# Nanobody mutants against Flavobacterium PilW

The target is the type IV pilus biogenesis/stability protein PilW from Flavobacterium.

Target sequence: MKTNLILTLILFCTLFLNSSYSQGSSRKTDYETSYNYALKLLINGDYDNSLVQINKSLKLNPTNADSYYVKGNIYEGKMDYQNALFNYKKAIQLNSNHIDATMKAAIIYGKMNDKPNACLYFKKACNLGNDDACTGYKRFCN

Starting nanobody, numbered sequentially like the target: QVQLVETGGGLVQPGGSLRLSCTASGFFVSSSISTWYRQAPGKQRELVAVIISSSGRTNYTDSVRGRFTISRDNTKNMVYLQMNSLKPEDTAVYYCNVLHSDSWGQGTQVTVSS

Modelled complex:
Amino acid sequence: MKTNLILTLILFCTLFLNSSYSQGSSRKTDYETSYNYALKLLINGDYDNSLVQINKSLKLNPTNADSYYVKGNIYEGKMDYQNALFNYKKAIQLNSNHIDATMKAAIIYGKMNDKPNACLYFKKACNLGNDDACTGYKRFCN
Amino acid sequence: QVQLVETGGGLVQPGGSLRLSCTASGFFVSSSISTWYRQAPGKQRELVAVIISSSGRTNYTDSVRGRFTISRDNTKNMVYLQMNSLKPEDTAVYYCNVLHSDSWGQGTQVTVSS
Repeated sequence: MKTNLILTLILFCTLFLNSSYSQGSSRKTDYETSYNYALKLLINGDYDNSLVQINKSLKLNPTNADSYYVKGNIYEGKMDYQNALFNYKKAIQLNSNHIDATMKAAIIYGKMNDKPNACLYFKKACNLGNDDACTGYKRFCN
Repeated sequence: QVQLVETGGGLVQPGGSLRLSCTASGFFVSSSISTWYRQAPGKQRELVAVIISSSGRTNYTDSVRGRFTISRDNTKNMVYLQMNSLKPEDTAVYYCNVLHSDSWGQGTQVTVSS
């Protein structure tokens, strides 16, 4: 009686742990598939379908800074600078050392005629080690 | 405005190797997503490889995965495509580009012939 209860609890616990582990592994794999497909669609200029795929990826991994960087590039391709900037800044929020997203934010602020913020983000990207950002800061902010 | 120059093409036998080079110049190129495309005669230009500069993340079309390697040298503003185990179906003009650029170089011819 007592031995059967302990074996039942152990079996139930191991099934629960295996299910959780398997689910976590599947989610990681699924997010990268949608991410890579979104990237391919973006590069081919299929922005609407790229958005569908990057949003699927973000549902499965909502804290991937590179996914927001890709999403920013999708909106930049659509010339939707407000949404491009929002997503680049989200990538920076998730990874404060995201050099490419920081530089992109500077460029988009420049395209929106927001010189103070463009210069702030050029300086930030320069300090992170982007030499083009250092050149951009000197060229547009002095 | 982005300017692109591709080099390193040539004639090779099946199983051979080539290393293509891409010089990209222009404002802000180092923050872009870099690409290699190819175009065989009578076919549409197709994506071959991509690299995201900040993360180093790469992706490849299935027909070249495991044989081709895209890489980048930020100090020289150069992008490379190492092509190993070349096959006749890899014969094409190869072009590099960066995302959101509508400019193209002349490309470099790769011919794989026995």

Every structure and binding outcome here comes from computation rather than experiment.

## 1. Ser31Thr + Val50Pro + Arg57Lys

Binder Ser31 (CDR1) hydrogen-bonds to target Tyr69 and Asn130; in CDR2, Val50 meets target Leu39 and Ile43, and Arg57 meets Tyr35. This variant is predicted to bind less tightly than the incumbent, the best design so far. Pro50 keeps its partners, but Thr31 and Lys57 only graze the target, which may explain the decline.

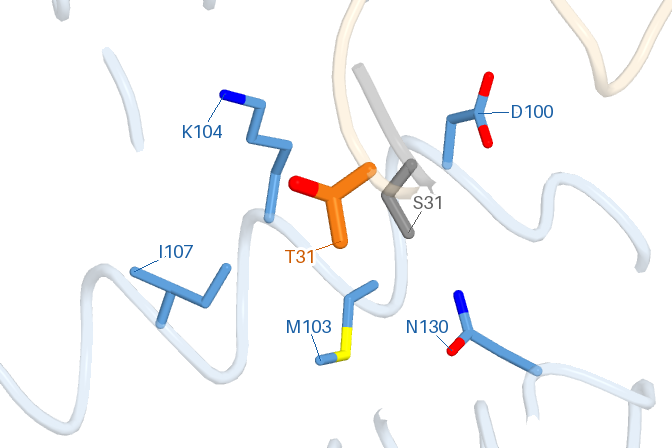
Ser31Thr near target Met103 and Asn130, with the old side chain gray, the new one orange and target residues blue. Throughout, dashed lines are the polar contacts of just the one model drawn; some don't hold up in repeat predictions, and the text doesn't count them.

## 2. His100Phe

Binder His100 (CDR3) hydrogen-bonds to target Asn73 and touches Glu76. With phenylalanine, the binder appears to bind more tightly in the model, and becomes the incumbent. Phe100 lies against target Tyr47, Asn73, Glu76 and Gly77, suggesting that broader nonpolar contact outweighs the lost hydrogen bonds.

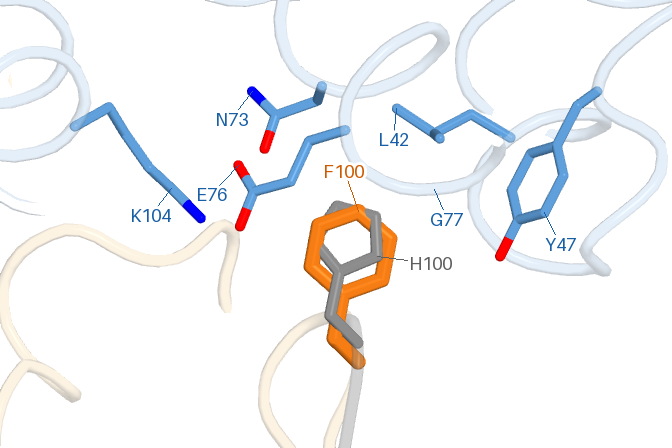
His100Phe with target Tyr47, Asn73, Glu76 and Gly77.

## 3. Arg57Trp

Binder Arg57 now hydrogen-bonds to target Tyr31 and rests against Tyr35. With tryptophan in place, predicted binding is weaker than the incumbent's. Trp57 covers target Tyr35, Asn36 and Leu39, which apparently cannot offset losing the Tyr31 bond and binder Ser30's backbone bond to target Asp132.

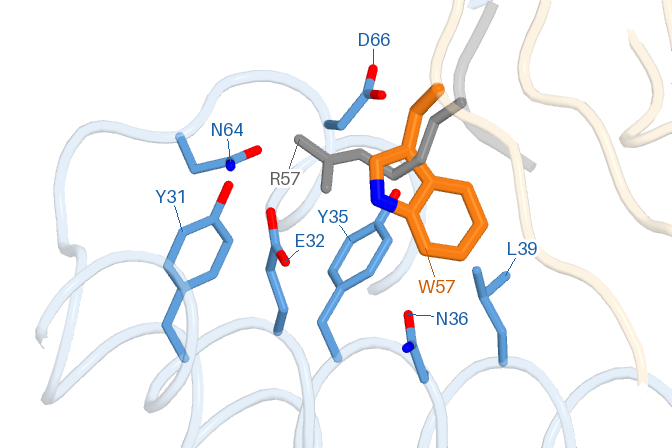
Arg57Trp with target Tyr31, Tyr35, Asn36 and Leu39.

## 4. Phe27Tyr + Phe28Leu + Ser31Tyr

In binder CDR1, Phe27 touches target Thr135 and Gly136, Phe28 meets Met103, Ile107 and Phe122, and Ser31 bonds to Tyr69. The mutations are predicted to weaken binding. Tyr27 moves to target Arg139, Tyr31 moves to Asp132, and Leu28 retains only Phe122, so reduced hydrophobic contact may contribute.

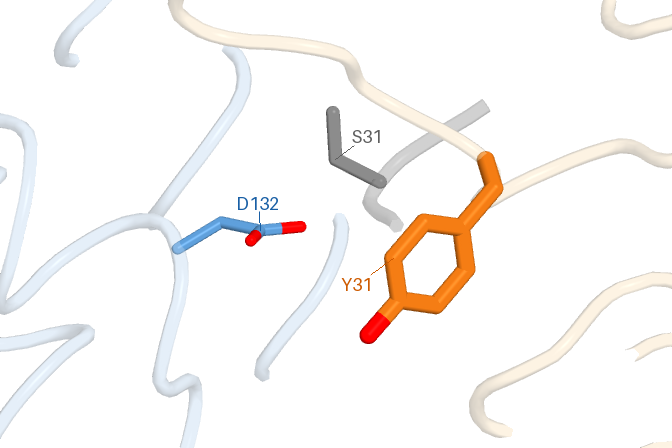
Ser31Tyr near target Asp132, with the old binder laid onto the new pose.

## 5. Ser53Lys + Ser54Gly + Ser55Gly + Phe100Trp

Binder serines 53–55 (CDR2) hydrogen-bond to target Asp100 and Asp66, while Phe100 occupies the Tyr47 patch. Computed affinity falls sharply. Trp100 stays there and bonds to target Tyr47, but CDR2 keeps only Gly54's backbone bond from those three positions. Removing hydroxyls that suit the aspartates is a plausible cause.

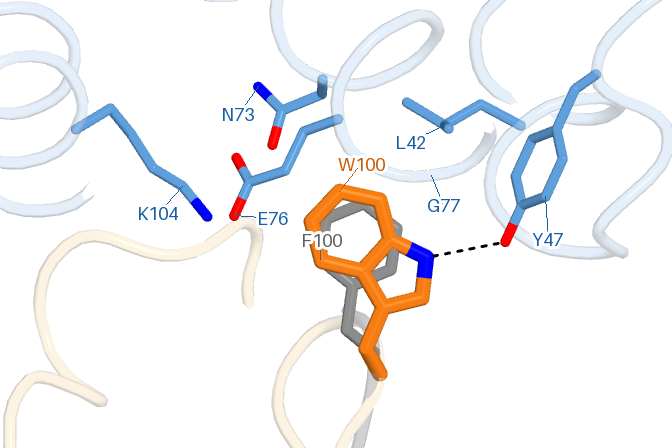
Phe100Trp with target Tyr47, Asn73 and Glu76.

## 6. Ser54Tyr

Binder Ser54 engages target Asp100 through both side chain and backbone. The variant is expected to bind about as tightly as the incumbent, which stays. Tyr54 keeps the backbone bond, bonds to target Asn95 and leans on His98, apparently an even exchange.

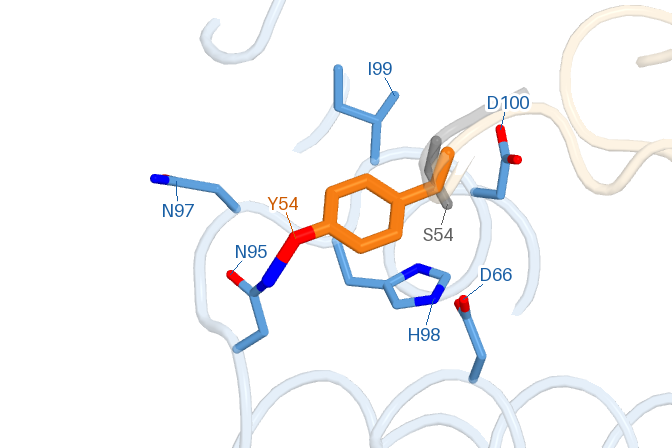
Ser54Tyr with target Asn95, His98 and Asp100.

## 7. Phe27Trp + Ser53Leu + Arg57His

Binder Phe27 touches target Thr135 and Gly136, Ser53 bonds to Asp100, and Arg57 contacts Tyr31 and Tyr35. The modelled binder appears to bind more tightly and becomes the incumbent. Trp27 keeps the same partners, Leu53 bonds to target Asp100 through its backbone, and His57 retains Tyr35 while bonding to Asn36. Histidine's compact polar ring may suit that site, though its contribution is not isolated.

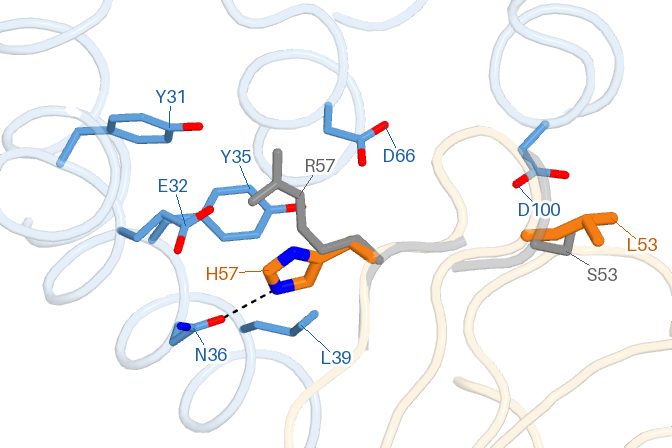
Arg57His and Ser53Leu with target Tyr35, Asn36 and Asp100.

## 8. Ser30Ala + Ser55Val + Leu99Ile + Phe100Tyr

Binder Ser30 bonds to target Asn130 and Asp132, and Ser55 to Asp66; Leu99 meets Leu42, Ile43 and Asn73, beside Phe100's patch. With these mutations, predicted binding is much weaker. Tyr100 adds bonds to target Asn73, but Ala30 and Val55 lose theirs and Ile99 retains only Leu42. The missing hydroxyls and reshaped hydrophobic contact probably outweigh the gain.

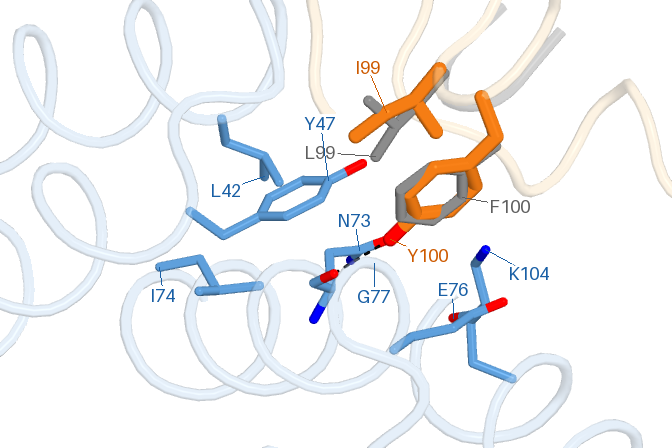
Phe100Tyr and Leu99Ile with target Leu42, Tyr47 and Asn73.

## 9. Ser31Val + Leu99Val + Phe100Arg

Binder Ser31 now only brushes target Lys104, whereas Leu99 and Phe100 cover the surface around Leu42 and Tyr47. The mutations are predicted to weaken binding greatly. Val31 has no lasting contact, Val99 hardly reaches the target, and Arg100 retains only target Glu76. Their salt bridge seems a poor substitute for nonpolar coverage.

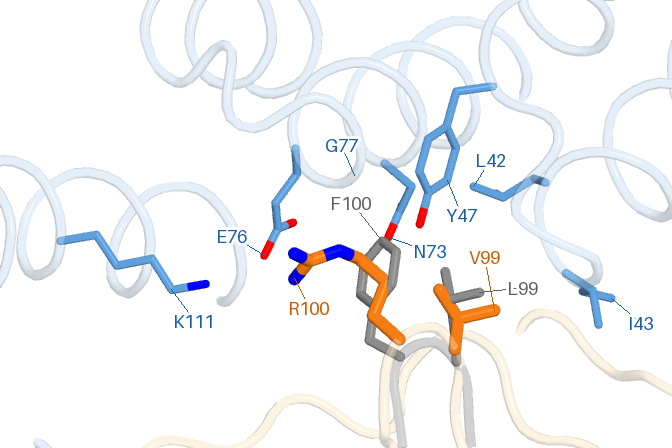
Phe100Arg and Leu99Val with target Ile43, Asn73 and Glu76.

## 10. Val29Arg + Ile33Tyr + Asn59Asp

In binder CDR1, Val29 grazes target Asp132 and Ile33 meets Leu39 and Tyr69; Asn59 (CDR2) touches target Asn36. Computed affinity drops steeply. Arg29's backbone bonds to target Asp132, Tyr33 bonds to Asn73, and Asp59 pairs with Lys40. These gains do not explain the result, although binder Ser30's lost bonds to target Asn130 and Asp132 might.

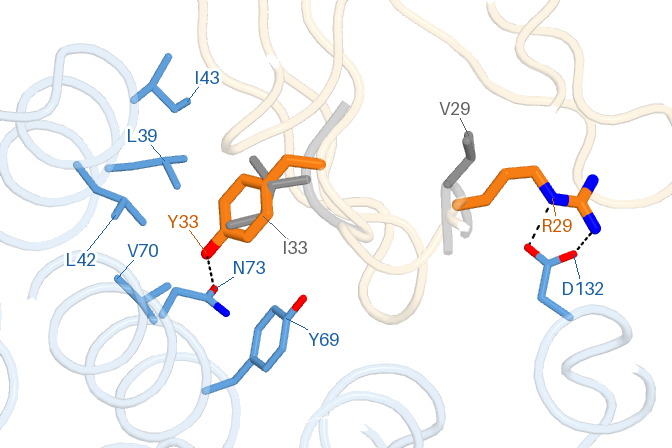
Ile33Tyr and Val29Arg with target Tyr69, Asn73 and Asp132.

## 11. Ile52Val + Ser54Gly + Phe100Tyr

Binder Ile52 (CDR2) meets target Leu39 and Tyr69, Ser54 bonds along His98–Asp100, and Phe100 adjoins Tyr47. This variant is predicted to bind less tightly than the incumbent. Val52 keeps its partners and Tyr100 bonds to the target backbone, but Gly54 retains only its backbone bond to target Asp100, a likely cost.

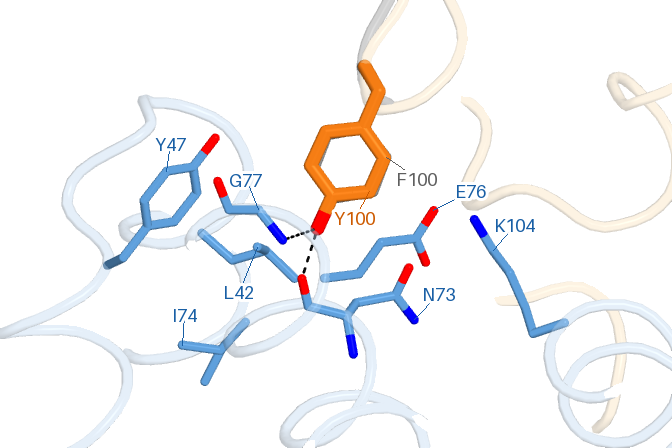
Phe100Tyr with target Tyr47, Asn73 and Gly77.

## 12. Ser32Gly + Ile33Val + Ser54Tyr + Asn59Asp

Binder Ser32 (CDR1) brushes target Tyr69, Ile33 meets Leu39 and Tyr69, Ser54 bonds along His98–Asp100, and Asn59 touches Asn36. In the model, the binder appears to bind more tightly, becoming the incumbent. Tyr54 spreads over target Asn95 and Asn97–Ile99, and Asp59 forms a salt bridge with Lys40, while Gly32 and Val33 touch only lightly. Tyr54 was neutral alone and Asp59 appeared in mutant 10, so the benefit probably depends on context.

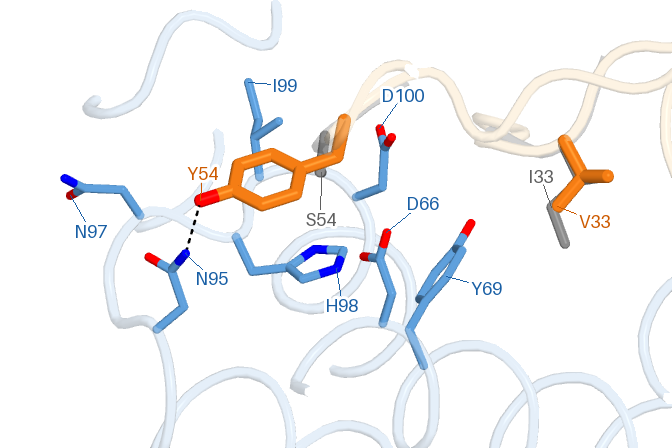
Ser54Tyr and Ile33Val with target Tyr69, Asn95 and His98.

## 13. Leu53Val + Ser55Val + Leu99Gln + Phe100Leu

Binder Leu53 grazes target Asp100, Ser55 bonds to Asp66, and Leu99 and Phe100 share Leu42 and Asn73. With these mutations, predicted binding is far weaker than the incumbent's. The model cannot place the binder reliably, so new contacts are unknown; disruption of the hydrophobic CDR3 pair is one possible cause.

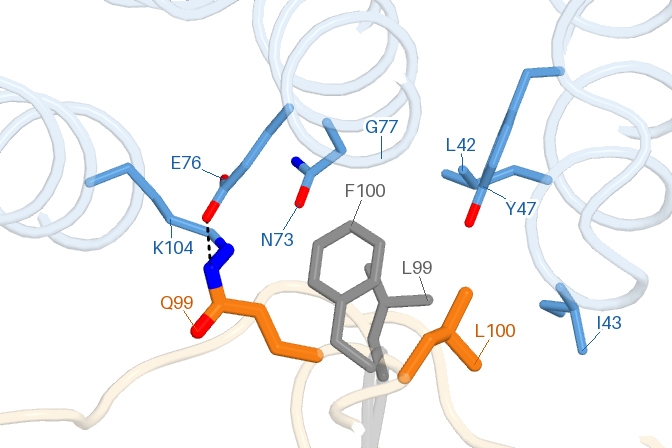
Phe100Leu and Leu99Gln with target Leu42, Ile43 and Tyr47.

## 14. Ser30Leu + Tyr54Asn + Leu99Ala + Phe100Arg

Binder Ser30 bonds to target Asn130, Tyr54 covers the Asn95 loop, and Leu99 and Phe100 adjoin Leu42. The mutations are predicted to weaken binding severely. Again no trustworthy arrangement emerges, perhaps because contacts in all three CDRs change together.

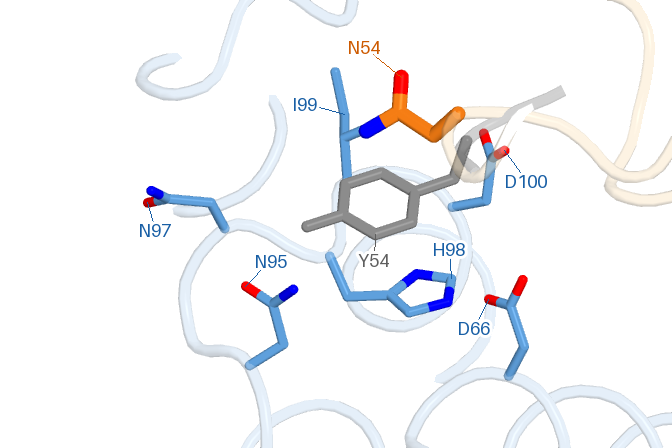
Tyr54Asn near target Asn95 and His98, with the variant laid onto the earlier pose.

## 15. Phe28Trp

Binder Phe28 by now only skims target Asp132. Computed affinity stays about where it was, and the incumbent remains. Trp28 finds no consistent partner, suggesting that this position now contributes little. Binder Asp59 also loses its salt bridge to target Lys40 without evident cost.

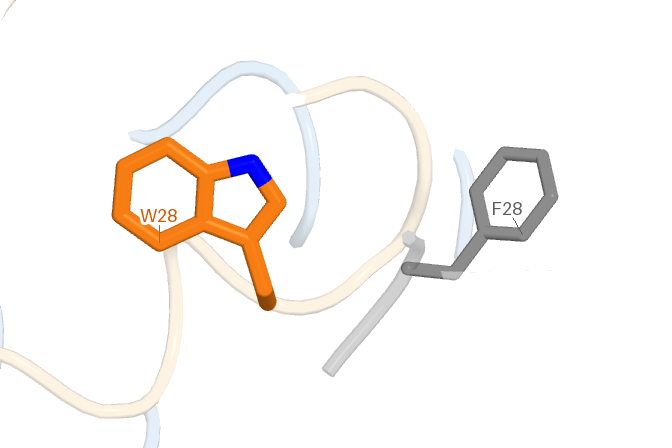
Phe28Trp, with the old binder laid onto the new pose and no target residue close enough to draw.

## 16. Val29Tyr + Val50Trp + Phe100Lys

Binder Val29 has no regular partner, Val50 meets target Leu39 and Ile43, and Phe100 fills the Tyr47 patch. This variant is expected to bind much less tightly. Tyr29 reaches target Ile107 and Trp50 adds Lys40, but Lys100 offers only a bond to Tyr47. Losing the ring probably matters, as may binder Tyr54's separation from target Asn95.

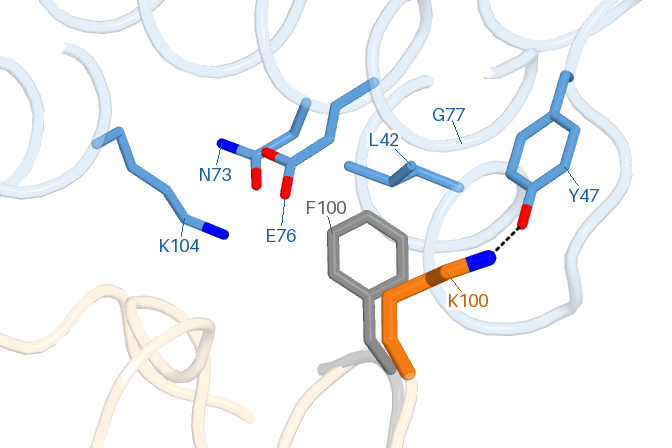
Phe100Lys with target Leu42, Tyr47 and Glu76.

## 17. Phe28Val + Gly32Glu + Leu53Met + Ser55Asn

Binder Phe28 skims target Asp132, Gly32 and Leu53 lie near Asp100, and Ser55 bonds to Asp66. The modelled binder appears to bind far less tightly. Val28 reaches target Met103, Glu32 pairs with Lys104, and Met53 and Asn55 preserve their predecessors' contacts. These contacts leave the decline unexplained, though Glu32 might be repelled by target Asp100.

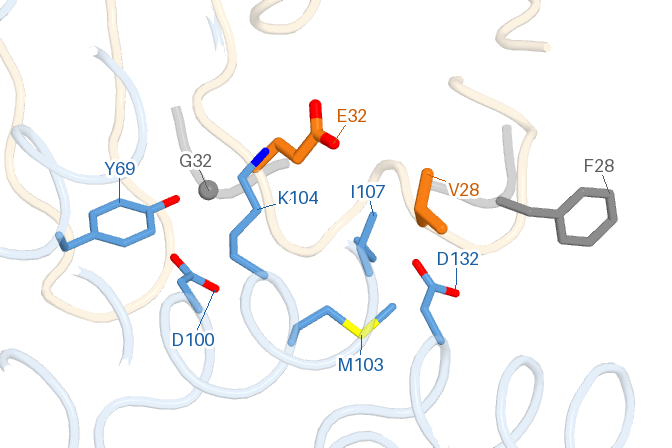
Gly32Glu and Phe28Val with target Asp100, Met103 and Lys104.

## 18. Ser30Leu + Gly32Asp + Ile52Ala + Asp59Leu

Binder Ser30 bonds to target Asn130, Gly32 brushes Tyr69 and Asp100, Ile52 meets Leu39 and Tyr69, and Asp59 pairs with Lys40. With these mutations, predicted binding is much weaker. The binder shifts: Asp32 pairs with target Lys104 and Leu59 touches Asn36, Leu39 and Lys40, but Leu30 and Ala52 lose their former partners. Those losses plausibly unseat it.

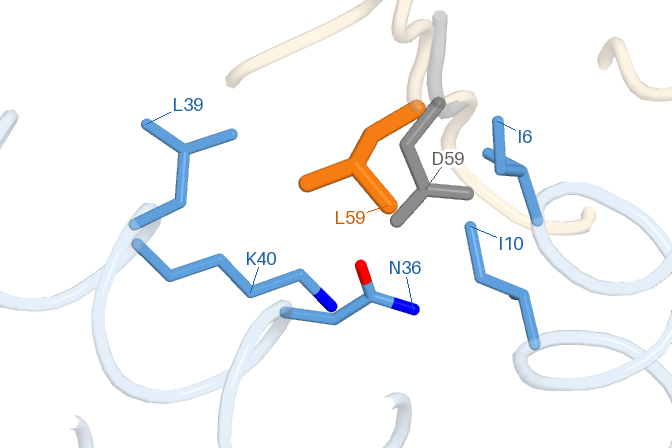
Asp59Leu near target Asn36, Leu39 and Lys40, with the old binder laid onto the new pose.

## Final design and target preferences

Mutant 12 is the best overall, with a confidently modelled interface and far stronger predicted binding than the start. It carries Phe27Trp + Ser32Gly + Ile33Val + Ser53Leu + Ser54Tyr + Arg57His + Asn59Asp + His100Phe.

Final sequence: QVQLVETGGGLVQPGGSLRLSCTASGWFVSSGVSTWYRQAPGKQRELVAVIILYSGHTDYTDSVRGRFTISRDNTKNMVYLQMNSLKPEDTAVYYCNVLFSDSWGQGTQVTVSS

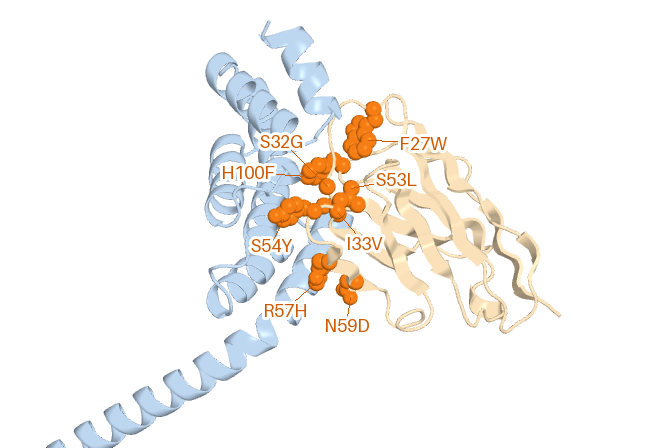
The final complex, with the target pale blue, the binder pale orange and side chains that differ from the start as orange spheres.

The predictions favor nonpolar coverage of the target's helical face. Binder Phe100, the only improvement isolated by a single mutation, covers target Leu42, Tyr47, Asn73, Glu76 and Gly77, with Leu99 alongside. Binder Thr35, Leu47, Val50 and Ile52 together cover target Leu39, Ile43 and Tyr69.

Around this core, they favor small hydroxyl side chains at binder 30 and 55 for target Asn130 and Asp66, Tyr54 against the Asn95 loop, and His57 beside Tyr35 and Asn36. Binder Asp59 complements target Lys40, although that salt bridge appears dispensable.

The predictions disfavor tryptophan at binder 57 and, on evidence from combined mutations only, positive charge at 100, replacement of Leu99, glycine at 54, acidic residues at 32 and loss of the serines at 30 and 55. New salt bridges do not appear to compensate for lost hydrophobic contact.